# Designing a minibinder against TsaE

The target is the bacterial tRNA threonylcarbamoyladenosine biosynthesis protein TsaE.

Target sequence: MKKENFAIITNSDEETIQLGRKLGALLAEGDVVALTGELGSGKTWFTKGIALGLNVPAETVVVSPSFSLVNVYQGKCSLFHMDVYRLGELSDFLSAGLEEYLYEDGVTVMEWADRWPEILPEWKIAIEIVILDDCLREFTFSGDHVRAGSILEEMGNSGFQFPVDGCR

Starting binder sequence: SREVEVGGLHIRIKSDGVSDDELREVLEPVLLKMEEIVEEAGGEKLNVDVEVEKKERVTLARAKIEFPNGNQQELVFVLKHQ

The predicted pose of the binder on its target:
């Protein structure tokens, strides 16, 4: 088993989309991506990238699930994009049946996923997004399970990086 | 079932065991999100089927969207009870 942890810096929304696309191309049914990052950090742009990597049609409108708790898109498999920020209690999450998306035939991208870590499967890929500057975002990827580690190792072995040129 | 027509939206609603007040409350966020999608999609007309299910702690609304080009999307809305 390998535990992987690495960071990538993006200089623009377009690079954030490209990063998400690289990850999305490696994902398969059952994979869970746990996103943490403040408002405006690029979570929705990154999820648009994941959708493209899963072959969701490029013209698809990917929106924040801020008031809808789950947005479902179709590519090579289902993409479940969910946001649990507005739920007050874990019992509300369970009562709504949202836990089943984590185990369905599809890929789950969950924003605010650290609210109830006990619901996350051990094979989750955790991604923390930090705003470094107006256009700079740092994506830190981590995973403890062999499945997550395999995906992240493949991303790291490809040498995928963006030169930091800044849009300061 | 009910039908609502607002701007570019044609929404058909199916519900069971949900009062008019509860239905109105859950539909507000649905309409707001549909309006956002219409605007981002360039003002296309949308047909939306909403199924509303009242559960013990939450009311669930599943909104299935059909775009004029045949593409489909589903959004799930949850309204917490008191």
């Amino acid at each position: 088993m390998k535990k992987e942890n690495f960071a990538i810096i993006t200089n623009s929304d377009e690079e954030t989309i490209q990063l998400g696309r690289k990850l999305g191309a490696l994902l398969a049914e059952g994979d869970v991506v746990a996103l943490t990052g403040e408002l405006g950090s690029g979570k929705t742009w990154f999820t648009k990238g994941i959708a493209l990597g899963l072959n969701v049609p490029a013209e698809t409108v990917v929106v924040s699930p801020s008031f809808s708790l789950v947005n479902v898109y179709q590519g090579k498999c289902s993409l479940f994009h969910m946001d649990v920020y507005r739920l007050g209690e874990l019992s509300d999450f369970l009562s709504a049946g949202l836990e089943e998306y984590l185990y369905e035939d599809g890929v789950t991208v969950m924003e605010w996923a650290d609210r109830w870590p006990e619901i996350l499967p051990e094979w989750k890929i955790a991604i923390e997004i930090v705003i470094l500057d107006d256009c700079l975002r740092e994506f830190t990827f981590s995973g403890d399970h062999v499945r997550a580690g395999s995906i992240l190792e493949e991303m790291g072995n490809s040498g995928f990086q963006f030169p930091v040129d800044g849009c300061r | 079932s009910r039908e609502v027509e607002v701007g570019g939206l044609h929404i058909r609603i199916k519900s069971d065991g949900v009062s008019d007040d509860e239905l109105r409350e859950v539909l507000e966020p649905v309409l707001l999100k549909m309006e956002e999608i219409v605007e981002e999609a360039g003002g296309e007309k949308l047909n939306v089927d909403v199924e509303v299910e009242k559960k013990e702690r939450v009311t669930l609304a599943r909104a299935k969207i059909e775009f004029p080009n045949g593409n489909q999307q589903e959004l799930v809305f949850v309204l917490k009870h008191q």

All structures here are computed, as is every judgment of whether a change strengthens, weakens or preserves binding; nothing is measured.

## The binder's first helix and fifth strand

Lys33 to Gln, placed in the starting binder's first helix, shifts predicted binding strongly for the better. Lysine makes a hydrogen bond to the backbone of target Ser64. Glutamine bonds to the backbone of target Ser66, Phe67 and Ser68 and to the Ser68 side chain, while resting against Pro65 and Phe67. Binder Leu32 also gains contact with target Phe67. An amide can both donate and accept hydrogen bonds, which probably suits this loop's exposed backbone. This mutant becomes the best design so far.

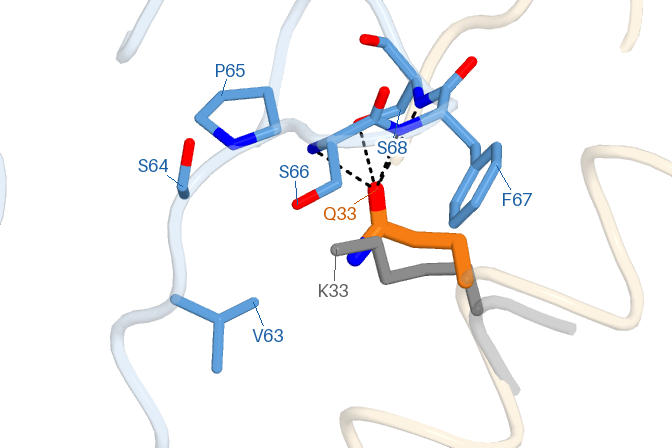
Lys33 to Gln beside target Val63 to Ser68, with the old side chain gray, the new one orange and the target's residues blue. In every panel, a dashed line is a polar contact in that particular model; the text goes by what most predictions agree on, which may be fewer bonds.

The next mutant combines Glu74 to Phe and Leu75 to Tyr in the binder's fifth strand. For predicted binding, the pair is detrimental. Position 74 keeps its backbone pairing and packing with target Val72. Leu75 lies against target Ser68 and Asn71, whereas tyrosine keeps only Asn71, and the binder's own Asn71 loses its hydrogen bond to target Glu59. The rings may fit poorly here, but neither can be blamed alone. Both mutations are dropped.

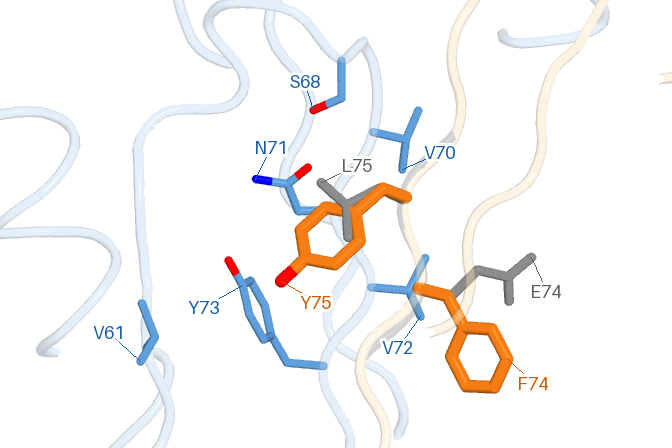
Glu74 to Phe and Leu75 to Tyr, with target Ser68 and Val70 to Tyr73.

Predicted binding after Ile37 to Gln, in the first helix, is essentially unchanged. Isoleucine sits against target Val63, and glutamine touches Val61 instead. Nearby, binder Gln33 trades its packing against target Phe67 for Ser68, and binder Glu40 loses Val63. Hydrophobic contact from position 37 to Val63 thus seems dispensable. Ile37 stays.

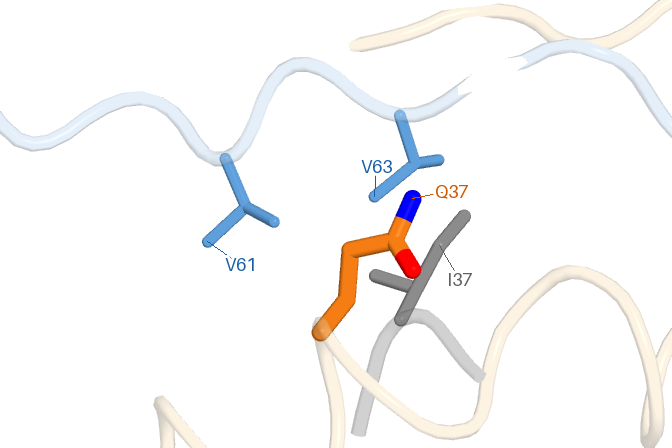
Ile37 to Gln, with target Val61 and Val63.

The binder is next changed by Glu40 to Ser, a turn farther along the helix, with no net effect on modelled binding. Glutamate lies across target Val61 and Val63, while the shorter serine reaches only Val61. Valines offer a carboxylate no partner, so little is probably lost with the charge. Glu40 is retained.

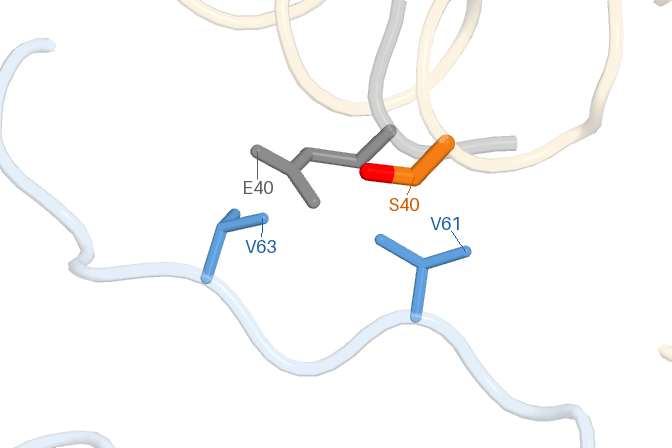
Glu40 to Ser, with target Val61 and Val63.

## Around the target's Phe67

With Glu36 to Lys in the helix and Phe77 to Leu in the fifth strand, the binder is predicted to bind worse than the best design so far. Glu36 only grazes target Ser64 and Ser66; lysine hydrogen-bonds to Ser66 and the Ser64 backbone and leans on Val63 and Phe67. However, Leu77 keeps only target Ser68, giving up the phenylalanine's contact with target Phe67, and binder Gln33 loses its bond to the Ser68 side chain. These losses may outweigh the lysine's gains, though the mutations are not tested separately. Neither is kept.

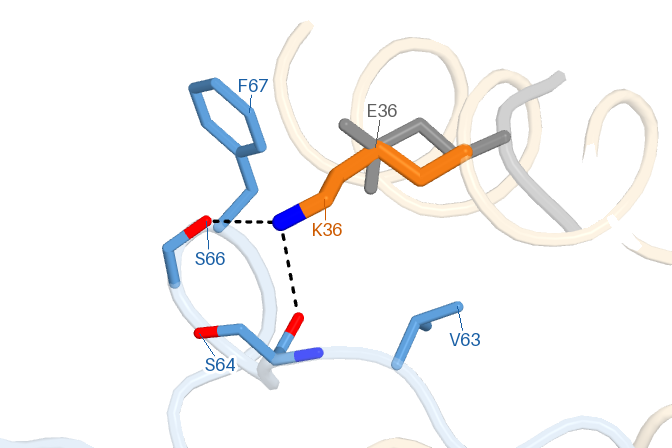
Glu36 to Lys, with target Val63, Ser64, Ser66 and Phe67.

Setting Phe77 to Tyr against the best design so far, the predicted advantage lies heavily with the existing design. Tyrosine still meets target Phe67 and Ser68, but its neighbors change. Binder Pro29 touches target Phe67 in place of Leu32, and binder Gln33 loses its bonds to the backbone of target Ser66 and Phe67. The added hydroxyl apparently disturbs how the helix meets the loop: a conservative mutation can keep its own contacts while costing others theirs. Phe77 stays.

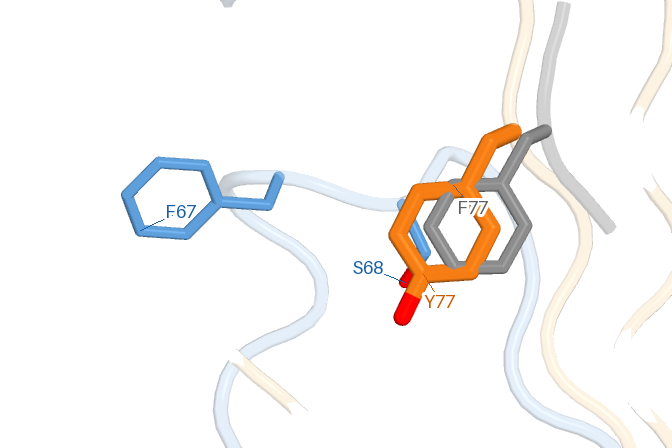
Phe77 to Tyr, with target Phe67 and Ser68.

## The binder's loop at position 57 and both sides of the interface

Glu36 to Ala and Arg57 to Asp, placed together in the best design so far, leave predicted binding about where it was. In the binder's helix, alanine swaps faint contact with target Ser64 and Ser66 for faint contact with Val63. In the binder's loop, arginine and aspartate both just brush target Ser95. Arg57 forms salt bridges with target Glu89 and Asp92 in the starting model, but these are already absent, which may explain why reversing its charge is tolerated. Neither mutation is adopted.

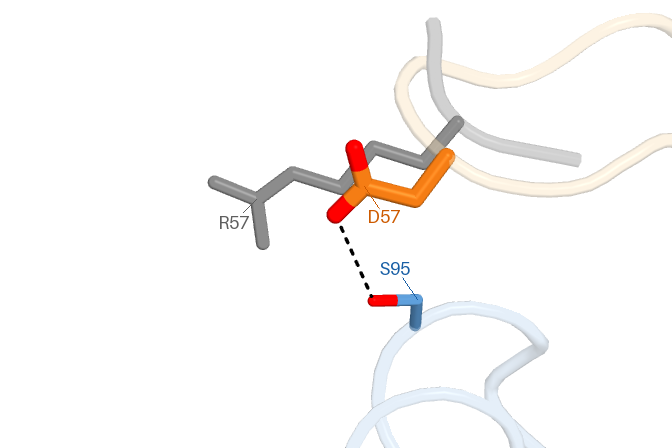
Arg57 to Asp, with target Ser95.

For modelled binding, the helix pair Gln33 to Arg and Glu40 to Leu is harmful. Arginine touches target Val63 and bonds to the Ser64 backbone, much like the original lysine, but lacks glutamine's bonds to Ser66, Phe67 and Ser68. Binder Leu32 also loses target Phe67, while binder Arg57 picks up target Ser91 and Ser95. Leu40 keeps only target Val61, as the tolerated serine does, so position 33 is the likelier cause, although it is not isolated. Both are discarded.

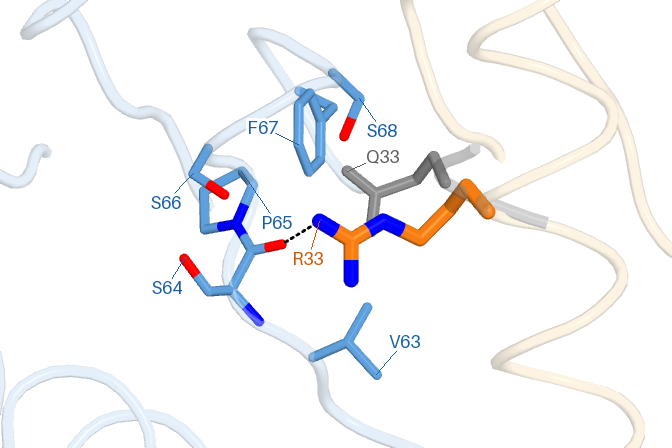
Gln33 to Arg, with target Val63 to Ser68.

After Val76 to Ile and Val78 to Phe in the fifth strand, binding is predicted to be about the same. Position 76 keeps its backbone bonds to target Leu69 and Val70, and isoleucine extends its packing from Val70 to Tyr101. Phe78 adds target Leu87 and Asp92 to the valine's contacts with Leu69 and Ala96. There seems to be room for larger side chains, but the contacts do not explain why filling it brings no gain. The pair is not carried forward.

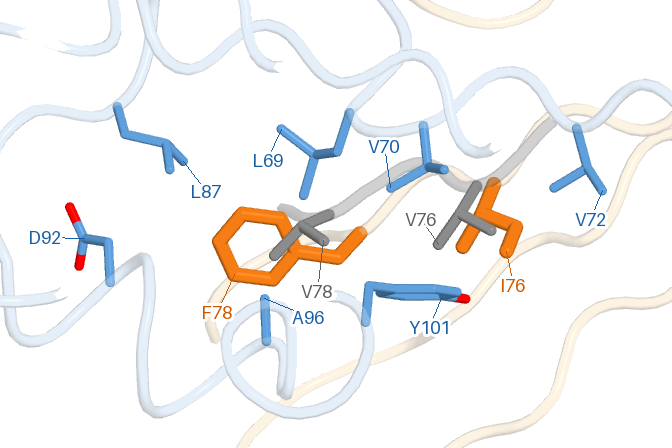
Val76 to Ile and Val78 to Phe, with target Leu69, Val70, Leu87, Asp92, Ala96 and Tyr101.

The binder is then changed by Arg57 to Tyr in the loop and Phe77 to Trp in the fifth strand. What follows is a severe impairment of predicted binding. The complex can no longer be modelled reliably, so no new contacts can be described. Arg57 only skims target Ser95, whereas Phe77 sits against target Phe67 and Ser68, where even tyrosine fares badly. Tryptophan's bulk is therefore the main suspect, though Tyr57 may contribute. Both are rejected.

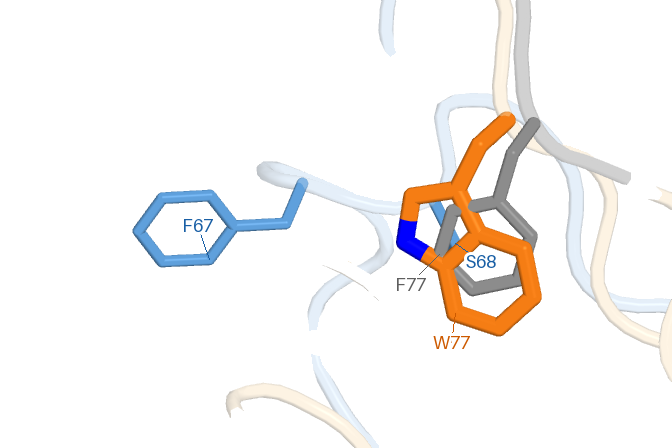
Phe77 to Trp, with target Phe67 and Ser68.

## Facing the target's Glu59 to Phe67

With Leu32 to Met and Glu36 to Asp in the helix, predicted binding is on par with that of the best design so far. Methionine preserves leucine's contact with target Phe67, as one might expect of a flexible, nonpolar replacement. Aspartate settles against target Val63, where glutamate only grazes Ser64 and Ser66. Leu32 and Glu36 remain.

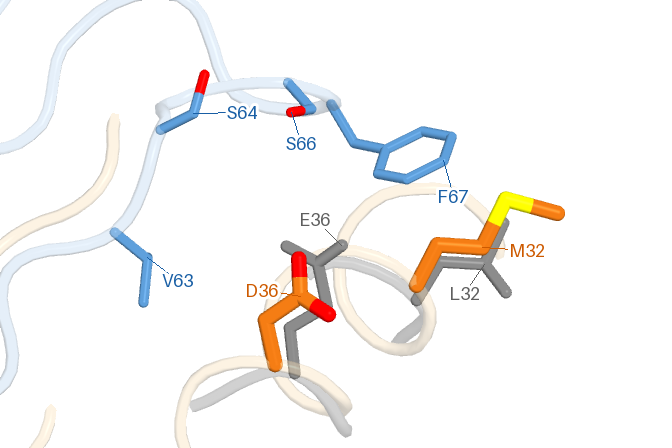
Leu32 to Met and Glu36 to Asp, with target Val63, Ser64, Ser66 and Phe67.

Comparing the mutant carrying Asp21 to Arg and Asn71 to Ala with the best design so far gives a predicted tie. Position 21, in the binder's first helix, has no lasting contact with the target in either form. Alanine removes the hydrogen bond from binder Asn71, in the fifth strand, to target Glu59. That bond seems to be worth little, perhaps because water can replace it. Neither mutation is kept.

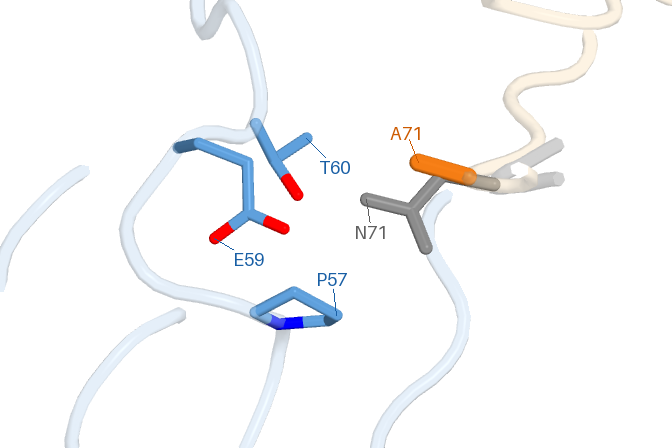
Binder Asn71 to Ala, with target Pro57, Glu59 and Thr60.

## The paired strands and their surroundings

Gln73 to Met and Val76 to Ile, placed in the fifth strand, shift predicted binding favorably. Gln73 touches target Thr60 and Tyr73 and bonds to the Val61 backbone. Methionine gives up that bond and lies against target Asn71 and Tyr73, a plausible fit for a nonpolar chain beside an aromatic ring. Ile76 keeps valine's backbone bonds to target Leu69 and Val70 and its packing against Val70. Neither mutation is tested alone, so the credit belongs to the pair. This mutant becomes the best design so far.

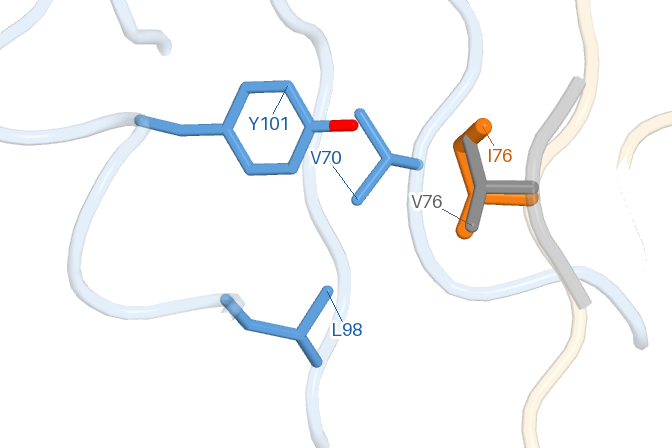
Val76 to Ile, with target Val70, Leu98 and Tyr101.

Gln33 to Glu in the helix, together with Lys55 to Asn in the loop, is detrimental to computed binding. Glutamate retains hydrogen bonds to the backbone of target Ser66 and Phe67 but loses those to Ser64 and Ser68. It has nearly glutamine's shape, yet its carboxylate cannot donate hydrogen bonds and is costly to bury. Position 55 merely goes from brushing target Ser95 and Ala96 to brushing Ser95, so Glu33 is the more probable cause. Both are dropped.

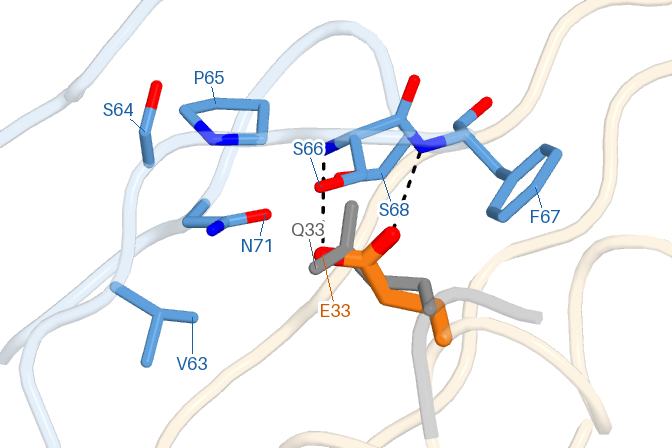
Gln33 to Glu, with target Val63 to Ser68 and Asn71.

## Near the target's Glu89 to Ala96

Binding after Glu25 to Arg and Lys80 to Arg is predicted to improve. Position 25, in the binder's first helix, makes no steady contact before or after. In the fifth strand, Arg80 keeps lysine's salt bridges to target Glu89 and Asp92 and its packing against Asp92. The contacts do not explain the gain. Arginine's broad charged group may suit these acids better, or the extra positive charge from position 25 may help at a distance. Both mutations enter the best design so far.

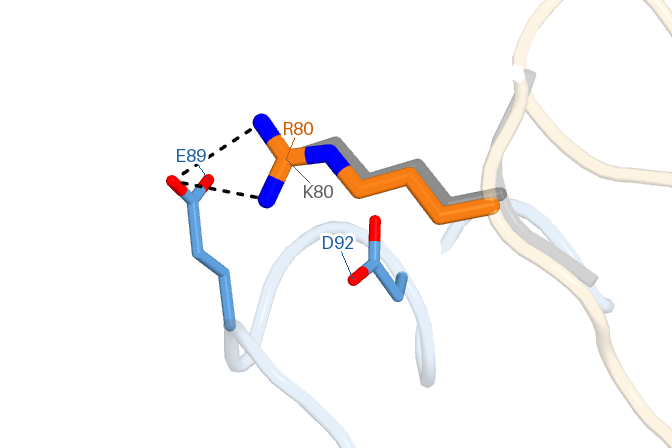
Lys80 to Arg, with target Glu89 and Asp92.

The binder is now changed by Arg57 to Asp alone, and no net effect on binding is predicted. Arginine lightly touches target Ser91 and Ser95, and aspartate only Ser95. This single mutation supports the inference that the charge at this loop position matters little. Arg57 stays.

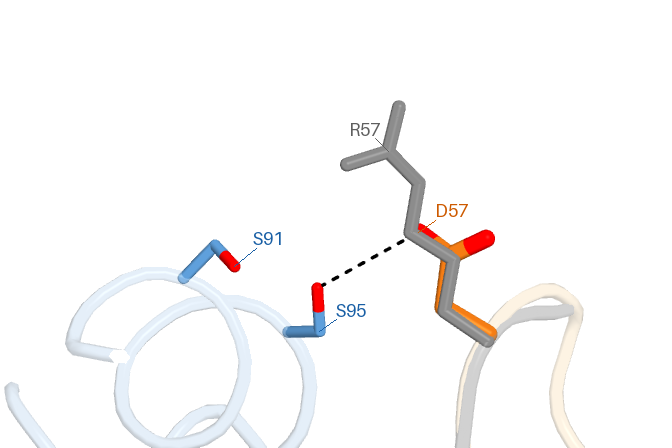
Arg57 to Asp, with target Ser91 and Ser95.

With Glu40 to Ala in the helix and Lys55 to Arg in the loop, modelled binding is level with that of the best design so far. Alanine reduces glutamate's packing against target Val63 to faint contact with Val61 and Val63. Arginine bonds to the backbone of target Ala96, which lysine only grazes. The effects may be small or may cancel, and neither mutation is adopted.

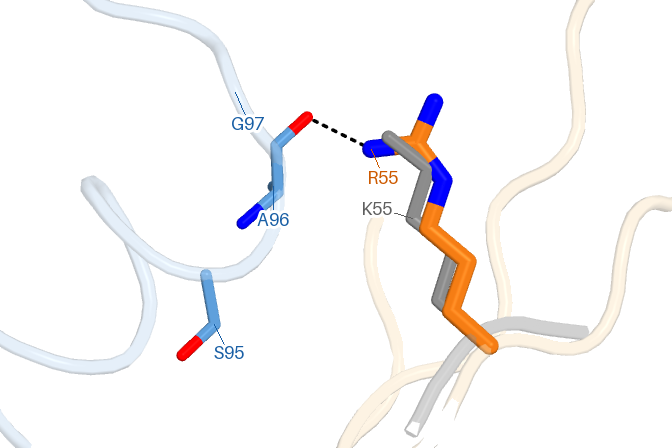
Lys55 to Arg, with target Ser95, Ala96 and Gly97.

## The complex as a whole

The best design overall carries Glu25 to Arg, Lys33 to Gln, Gln73 to Met, Val76 to Ile and Lys80 to Arg. It is predicted to bind far better than the starting design, with a confidently modelled interface.

Final binder sequence: SREVEVGGLHIRIKSDGVSDDELRRVLEPVLLQMEEIVEEAGGEKLNVDVEVEKKERVTLARAKIEFPNGNQMELIFVLRHQ

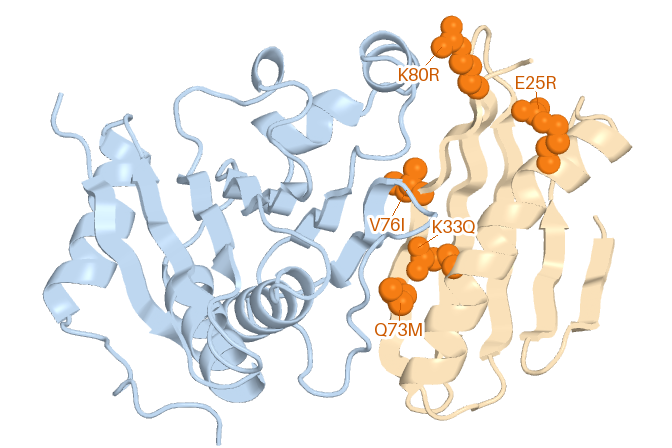
The whole final complex, with the target pale blue, the binder pale orange and the side chains that differ from the start as orange spheres.

## What the target wants from a binder

The predictions favor a binder that grips the target's Ser64 to Ser68 loop while pairing with the adjoining strand. At binder position 33 they favor glutamine, whose neutral amide bonds along the loop's backbone. Around target Phe67 they favor phenylalanine at binder position 77, with a nonpolar residue such as leucine or methionine at 32.

Binder positions 74 and 76 supply backbone bonds to target Leu69, Val70 and Val72. The favored side chains along this strand are largely nonpolar: Met73 beside target Tyr73, Leu75 beside Asn71, Ile76 against Val70 and Tyr101, and Val78 against Leu69 and Ala96. A positive side chain at binder position 80 complements target Glu89 and Asp92, with arginine favored in combination with Arg25.

Binder positions 37, 40, 57 and 71 tolerate some substitutions, and extra contacts alone do not ensure a predicted gain. The predictions argue against lysine at 33 and tyrosine at 77. On the evidence of paired mutations, they also discourage arginine or glutamate at 33, leucine or tryptophan at 77, and aromatic rings at 74 and 75 together.